The binder covered a surface of the Acinetobacter type II toxin-antitoxin system HicB family antitoxin made up of a helix and its neighbouring loops. The helix presented a lysine and an arginine at one end, leucines in the middle and a histidine towards the other end. All structures, and whether binding rose or fell, were computed predictions that no experiment checked.

Target sequence: MSNFIIVAKQSGIEVYYGTRHDKQTILGSLPEWLASLSDGDCLYTEKRAKSLVLLLQSHYQNSDQITDISIQEI

Starting minibinder, 73 residues: MTNEEKKEAAQRKMKRMFKKFGLEHEEELADKFAKILESDEFVDELLKGEDESMGMIQVVDRIYADLEKEEAQ

Computed backbone of the complex, before any changes:
């Protein structure tokens, strides 16, 4: 069941990790940080969200642009 | 580069990334490892990436997406 989202702050603004609707059919397109949950597919299963958030936290550990990466159940 | 050379390079890159994250012997992931390399498009995208941590995110996301698709059947 895909009822988790991955949330962060981008320069103080809440953003969500997801694949934009206009890019969902492009092969090799990676998710990106979106300003609204409605801008793309941001829903993950619990297992997928937990794995991705650990990797995203590692990737952005030295960044001041993307901070406070966590998951939320919705 | 031939398709076989691309697949070998992708295998080496994935093995290196899994070792870096301490995942080189995860049994649940091993079954899916060869399957995602069957996609020529995924192999091309994996080899294009210069950032190993983003490459690892891409691999893990694809593996779990495939697992979720299988469980939904």
């Amino acid at each position: 069941m895909s009822n988790f989202i991955i949330v962060a702050k981008q320069s103080g603004i809440e953003v969500y990790y997801g694949t934009r609707h206009d890019k969902q059919t492009i092969l090799g397109s990676l998710p990106e940080w979106l300003a609204s949950l409605s801008d793309g597919d941001c829903l993950y299963t619990e297992k997928r969200a937990k794995s991705l958030v650990l990797l995203l936290q590692s990737h952005y550990q030295n960044s001041d642009q993307i901070t406070d990466i966590s998951i939320q159940e919705i | 580069m031939t398709n076989e050379e691309k697949k070998e390079a992708a295998q080496r890159k994935m093995k290196r990334m899994f070792k870096k994250f301490g995942l080189e012997h995860e049994e649940e992931l091993a079954d899916k490892f060869a399957k995602i390399l069957e996609s020529d498009e995924f192999v091309d995208e994996l080899l294009k990436g210069e950032d190993e941590s983003m490459g690892m995110i891409q691999v893990v996301d694809r593996i779990y997406a495939d697992l979720e698709k299988e469980e939904a059947q």

Binder helix 4 made most of the initial contacts. Its Met56, Ile57 and Val60 lay against target Leu55, while its Asp61 and Glu68 formed salt bridges with target Arg48. Each variant was built on, and ranked against, the best design so far.

In trial 1, F33M left computed binding about the same and was not kept. Neither side chain at this helix 2 position made steady contact with the target.

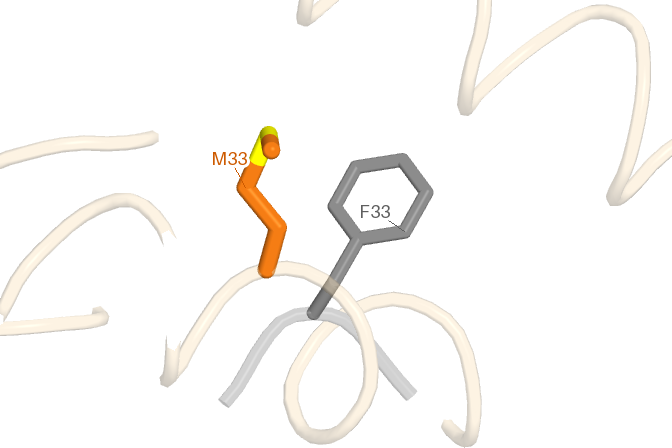
F33M, with the old side chain gray and the new one orange; target residues, blue in close-ups, are too distant to appear. In every panel, a dashed line is a polar contact in that particular model; the text goes by what most predictions agree on, which may be fewer bonds.

Trial 2 combined F21Y, M56V and A65L, and the modelled interface deteriorated. Binder Phe21 and Met56 had both rested on target Leu55, so an added hydroxyl and a shorter side chain may have disturbed that nonpolar contact. The variant could not be placed reliably, and no substitution could be singled out.

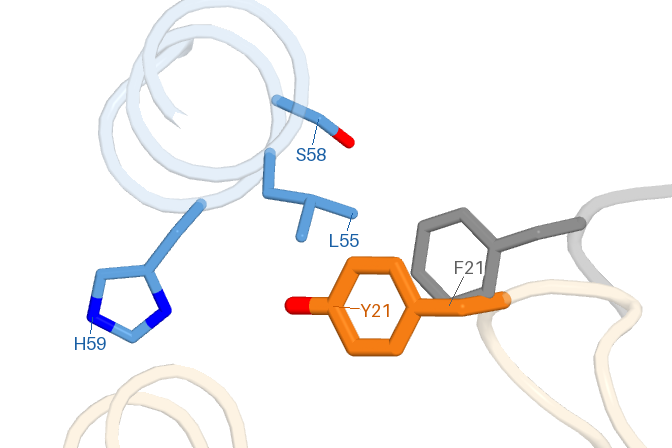
F21Y with target Leu55, Ser58 and His59.

With I57W in trial 3, computed binding went down. Binder Ile57 had fitted against target Leu55 and Leu56. Tryptophan was perhaps too bulky there, although no dependable arrangement emerged to show this.

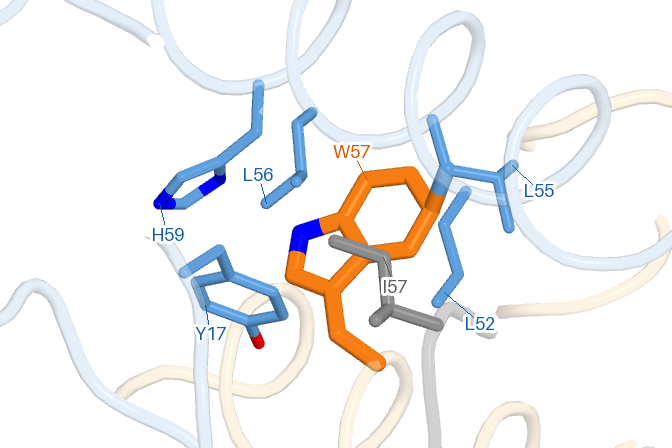
I57W with target Tyr17, Leu52, Leu55, Leu56 and His59.

Trial 4 introduced D51I, M56I and I57P, and computed binding fell. The binder's placement became uncertain. Proline could have distorted helix 4 where it met target Leu55 and Leu56, but its effect was not separated from the other two changes.

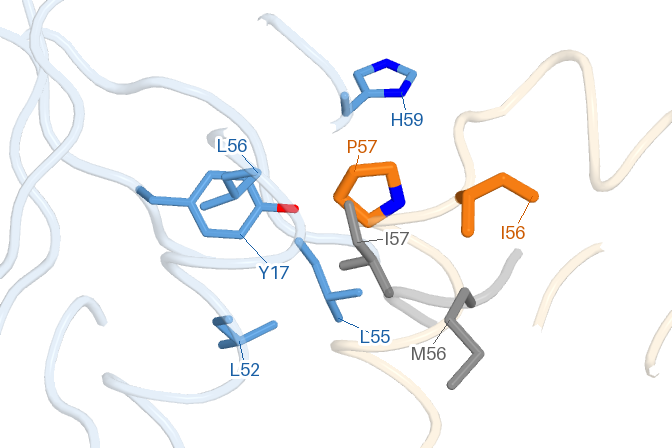
I57P and M56I with target Leu52, Leu55, Leu56 and His59.

A65K, in trial 5, made no appreciable difference to computed binding and was set aside. The lysine lay against target Arg48, which alanine had only grazed, but repulsion between like charges may have offset the added contact.

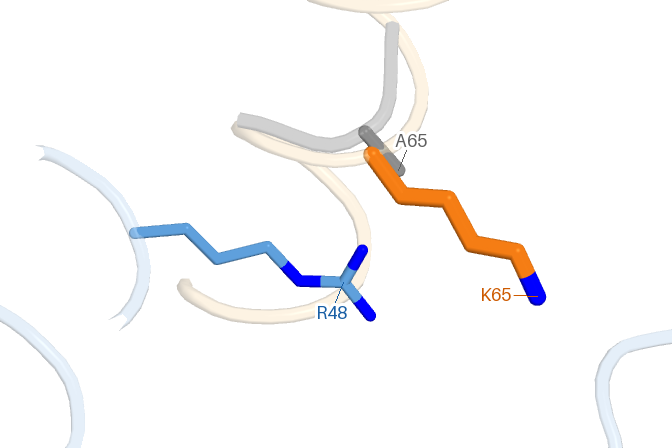
A65K with target Arg48.

In trial 6, L46F improved the modelled interface greatly and was carried forward. Leu46, in binder helix 3, had made no steady contact, whereas phenylalanine reached Leu27 in a target loop. Binder Phe42, Glu45 and Gln58 also gained contact with that leucine as Glu41 lost it. The larger ring probably helped enclose this hydrophobic side chain.

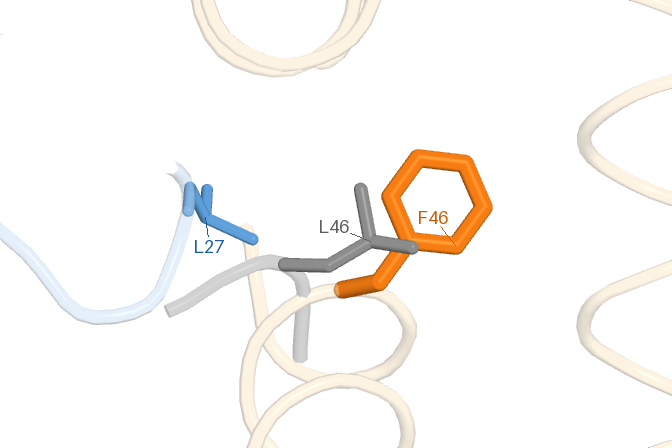
L46F with target Leu27.

E68K, in trial 7, sent computed binding sharply down. Binder Glu68 had hydrogen-bonded to target Thr45 and paired with target Arg48. Reversing the charge likely turned attraction into repulsion, and the variant had no well-defined position on the target.

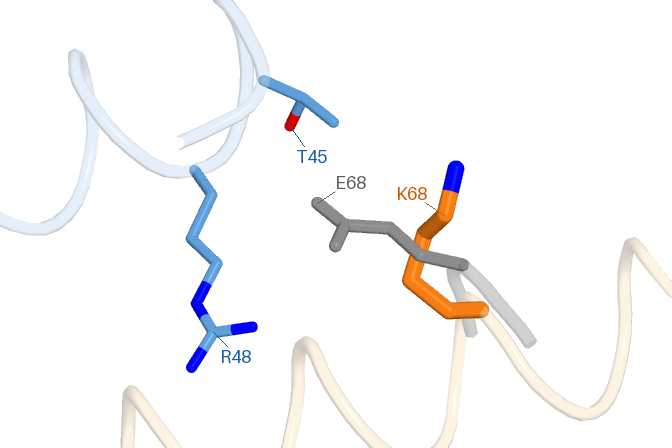
E68K with target Thr45 and Arg48.

With F21R in trial 8, the modelled interface deteriorated. Phe21, in binder helix 1, had touched target Leu55 and Ser58. Arginine kept the leucine contact and hydrogen-bonded to the serine, but a charged, flexible chain was presumably a poorer cover for leucine than an aromatic ring.

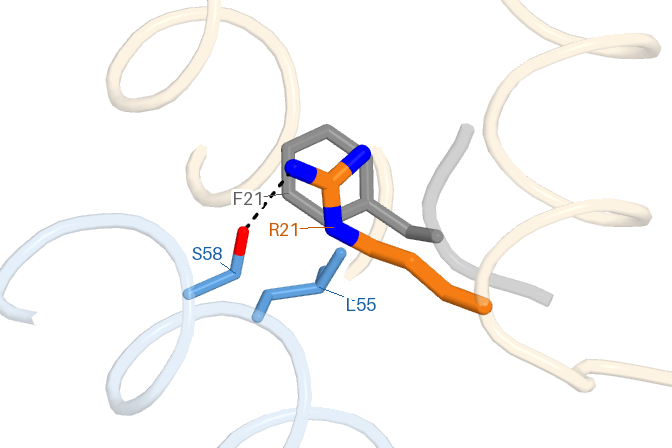
F21R with target Leu55 and Ser58.

Trial 9 tested Q58A, and computed binding went down. Binder Gln58 had leaned on target Leu27 and hydrogen-bonded to target Thr25 and the Ser29 backbone. Alanine merely brushed target Leu30, and binder Arg62 also lost its contacts with this loop, suggesting that glutamine helped tie helix 4 to it.

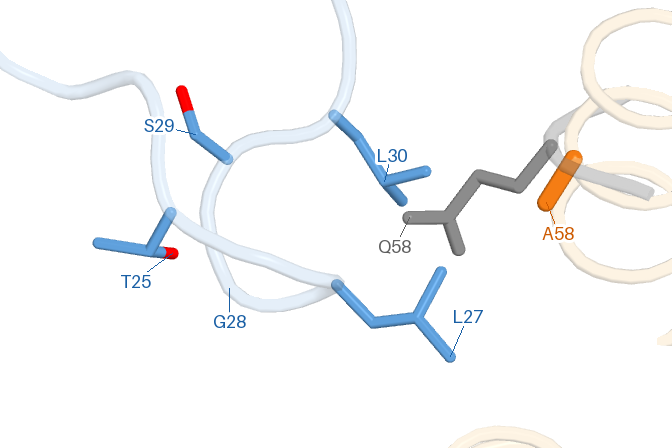
Q58A with target Thr25, Leu27, Ser29 and Leu30.

D61M raised computed binding in trial 10 and was retained. Binder Asp61 had paired with target Arg48 and touched target Leu52. Methionine gave up the salt bridge, kept the leucine contact and extended to target Tyr17, Gly18, Pro31 and Tyr44. Filling this largely nonpolar recess apparently outweighed the lost charge pair in this design.

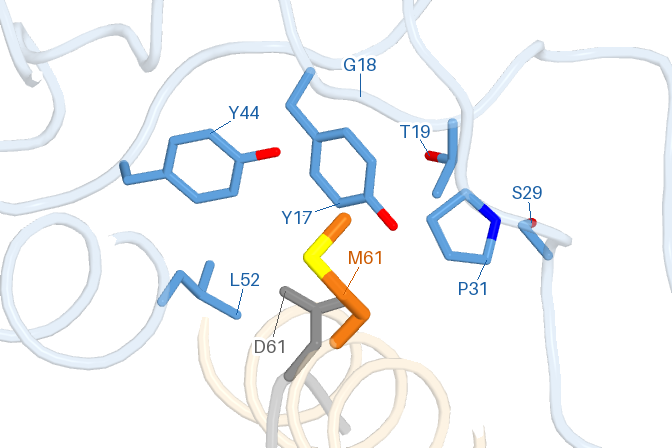
D61M with target Tyr17, Gly18, Pro31, Tyr44 and Leu52.

In trial 11, Y64L caused the modelled interface to deteriorate severely. The ring of binder Tyr64 had lain across target Arg48 and Leu52. The smaller leucine probably could not replace that broad surface, though the predicted complex was too uncertain to show its contacts.

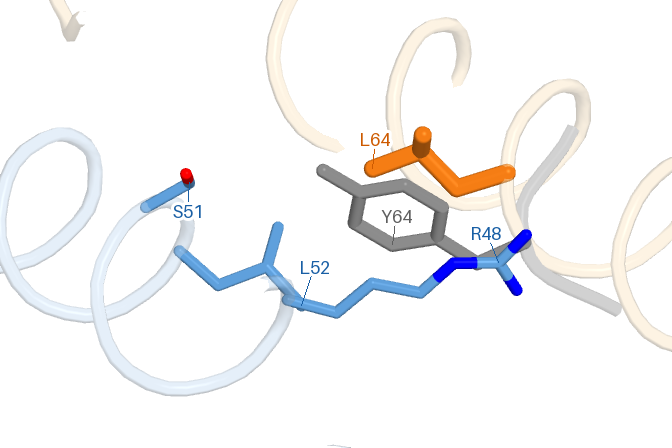
Y64L with target Arg48, Ser51 and Leu52.

With R62P in trial 12, computed binding dropped steeply. Binder Arg62 had hydrogen-bonded to the backbone of target Ile26, while proline only skimmed target Gly28. Binder Glu45 also lost contact with target Ile26 and Leu27. Both the missing bond and strain from proline within helix 4 may have contributed.

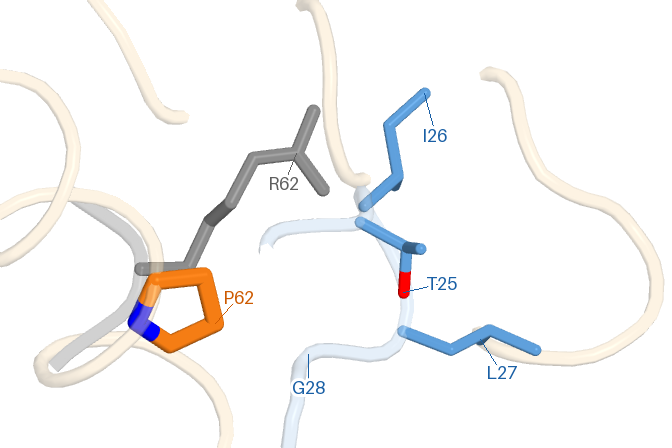
R62P with target Thr25, Ile26, Leu27 and Gly28.

Trial 13 made the substitution E26N; the modelled interface improved, and the change was kept. This binder loop residue exchanged a salt bridge with target Lys47 for a hydrogen bond to target Ser51. Exposed salt bridges often contribute little, but the contacts alone did not explain the gain.

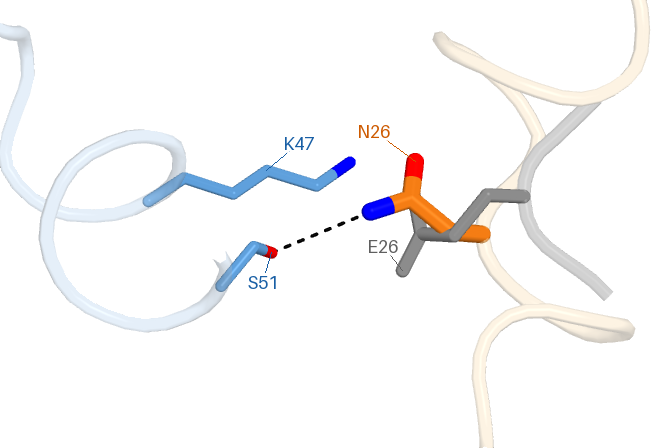
E26N with target Lys47 and Ser51.

With G55L in trial 14, computed binding went up, giving a new best design so far. Binder Gly55 had made no steady contact, and its replacement only just reached target Leu27. Leucine favors a helix more than glycine does and may have steadied helix 4. Binder Gln58 gained a hydrogen bond to target Thr25, while binder Asn26 lost its bond to target Ser51.

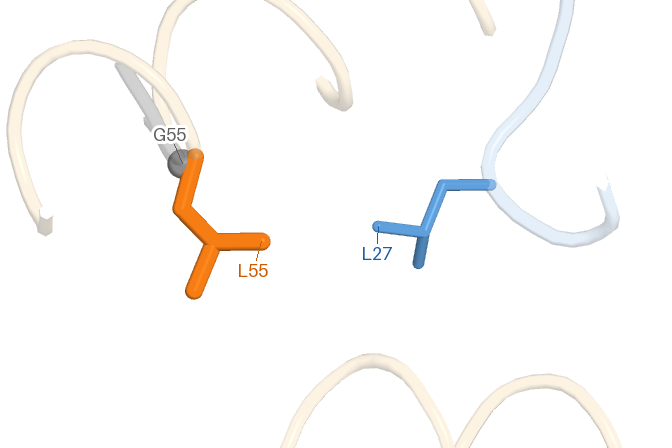
G55L with target Leu27.

Trial 15 combined S53T, M61D and Y64L, and the modelled interface deteriorated greatly. Binder Thr53 preserved serine's contacts with target His59, Asp61 traded the recess for the salt bridge with target Arg48, and Leu64 touched that arginine but not target Leu52. Y64L was a plausible cause, given its effect alone, but was not isolated here.

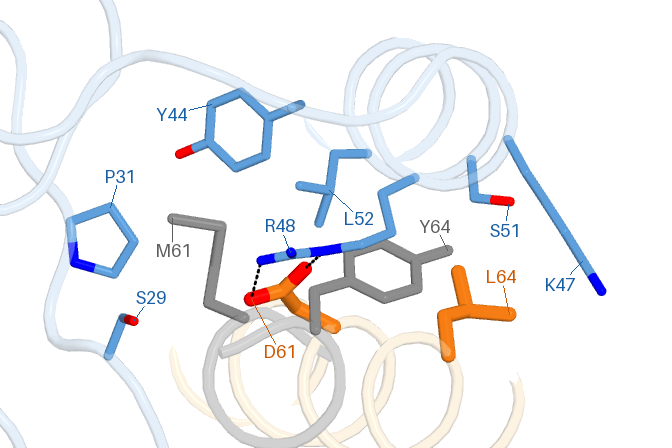
M61D and Y64L with target Pro31, Tyr44, Arg48, Ser51 and Leu52.

In trial 16, L23D lowered computed binding by a wide margin. Leu23, in a binder loop, had rested on target Leu55, whereas aspartate scarcely reached target Ser51. Binder Phe21 also lost contact with that target leucine, suggesting that a charge was poorly tolerated beside the hydrophobic patch.

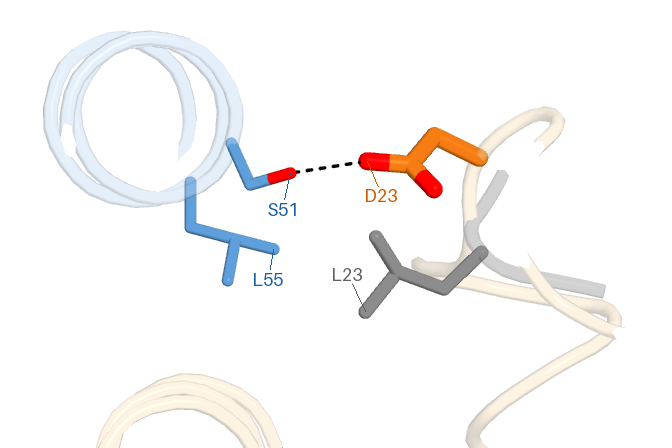
L23D with target Ser51 and Leu55.

Trial 17 combined F33M, E41M and M61D; computed binding went up, and all three were kept. Binder Met33 made no steady contact, while Met41 settled against target Ile26, which glutamate had hardly touched. Binder Asp61 left the recess but paired with target Arg48 and hydrogen-bonded to target Ser29, and binder Tyr64 regained contact with target Lys47 and Ser51. Since methionine had earlier outranked aspartate at position 61 and F33M alone had been neutral, nonpolar cover of target Ile26 may have helped, but E41M was never tested alone.

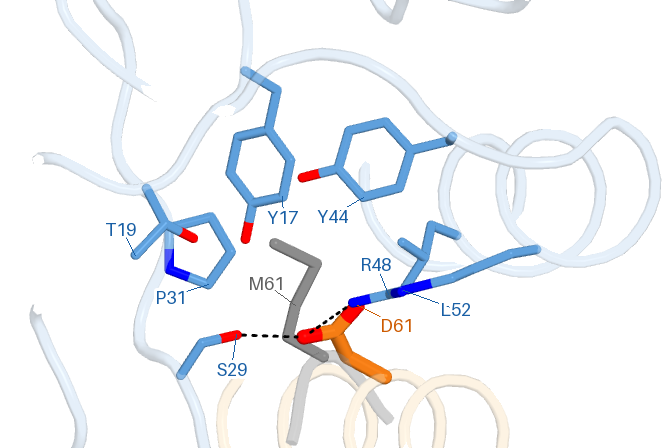
M61D with target Tyr17, Ser29, Pro31, Tyr44, Arg48 and Leu52.

This variant was the best overall, with computed binding far above that of the start. It carried E26N, F33M, E41M, L46F and G55L, with position 61 back at aspartate.

Final sequence: MTNEEKKEAAQRKMKRMFKKFGLEHNEELADKMAKILESDMFVDEFLKGEDESMLMIQVVDRIYADLEKEEAQ

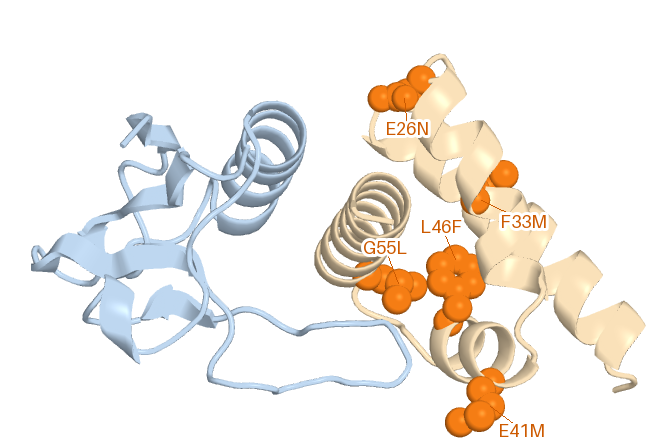
The final complex, with the target pale blue, the binder pale orange and side chains that differ from the start as orange spheres.

Overall, the predictions favored a binder that covered both the target helix and the adjacent loop. Along the helix, nonpolar binder residues Phe21, Met56, Ile57 and Val60 surrounded target Leu55, while an aromatic ring at binder position 64 and an acid at 68 engaged target Arg48. Binder position 61 accepted aspartate for that arginine or methionine for the nearby recess, with methionine ahead in the only isolated comparison.

At the target loop bearing Ile26 and Leu27, the predictions favored hydrogen-bonding side chains at binder positions 58 and 62, leucine over glycine at 55 and possibly methionine at 41. Phenylalanine at binder position 46 gave the largest modelled gain, although it was not among the final complex's main contacts. The predictions disfavored charge at binder positions 21 and 23, tryptophan at 57, smaller side chains at 58 and 64, lysine at 68 and proline within helix 4.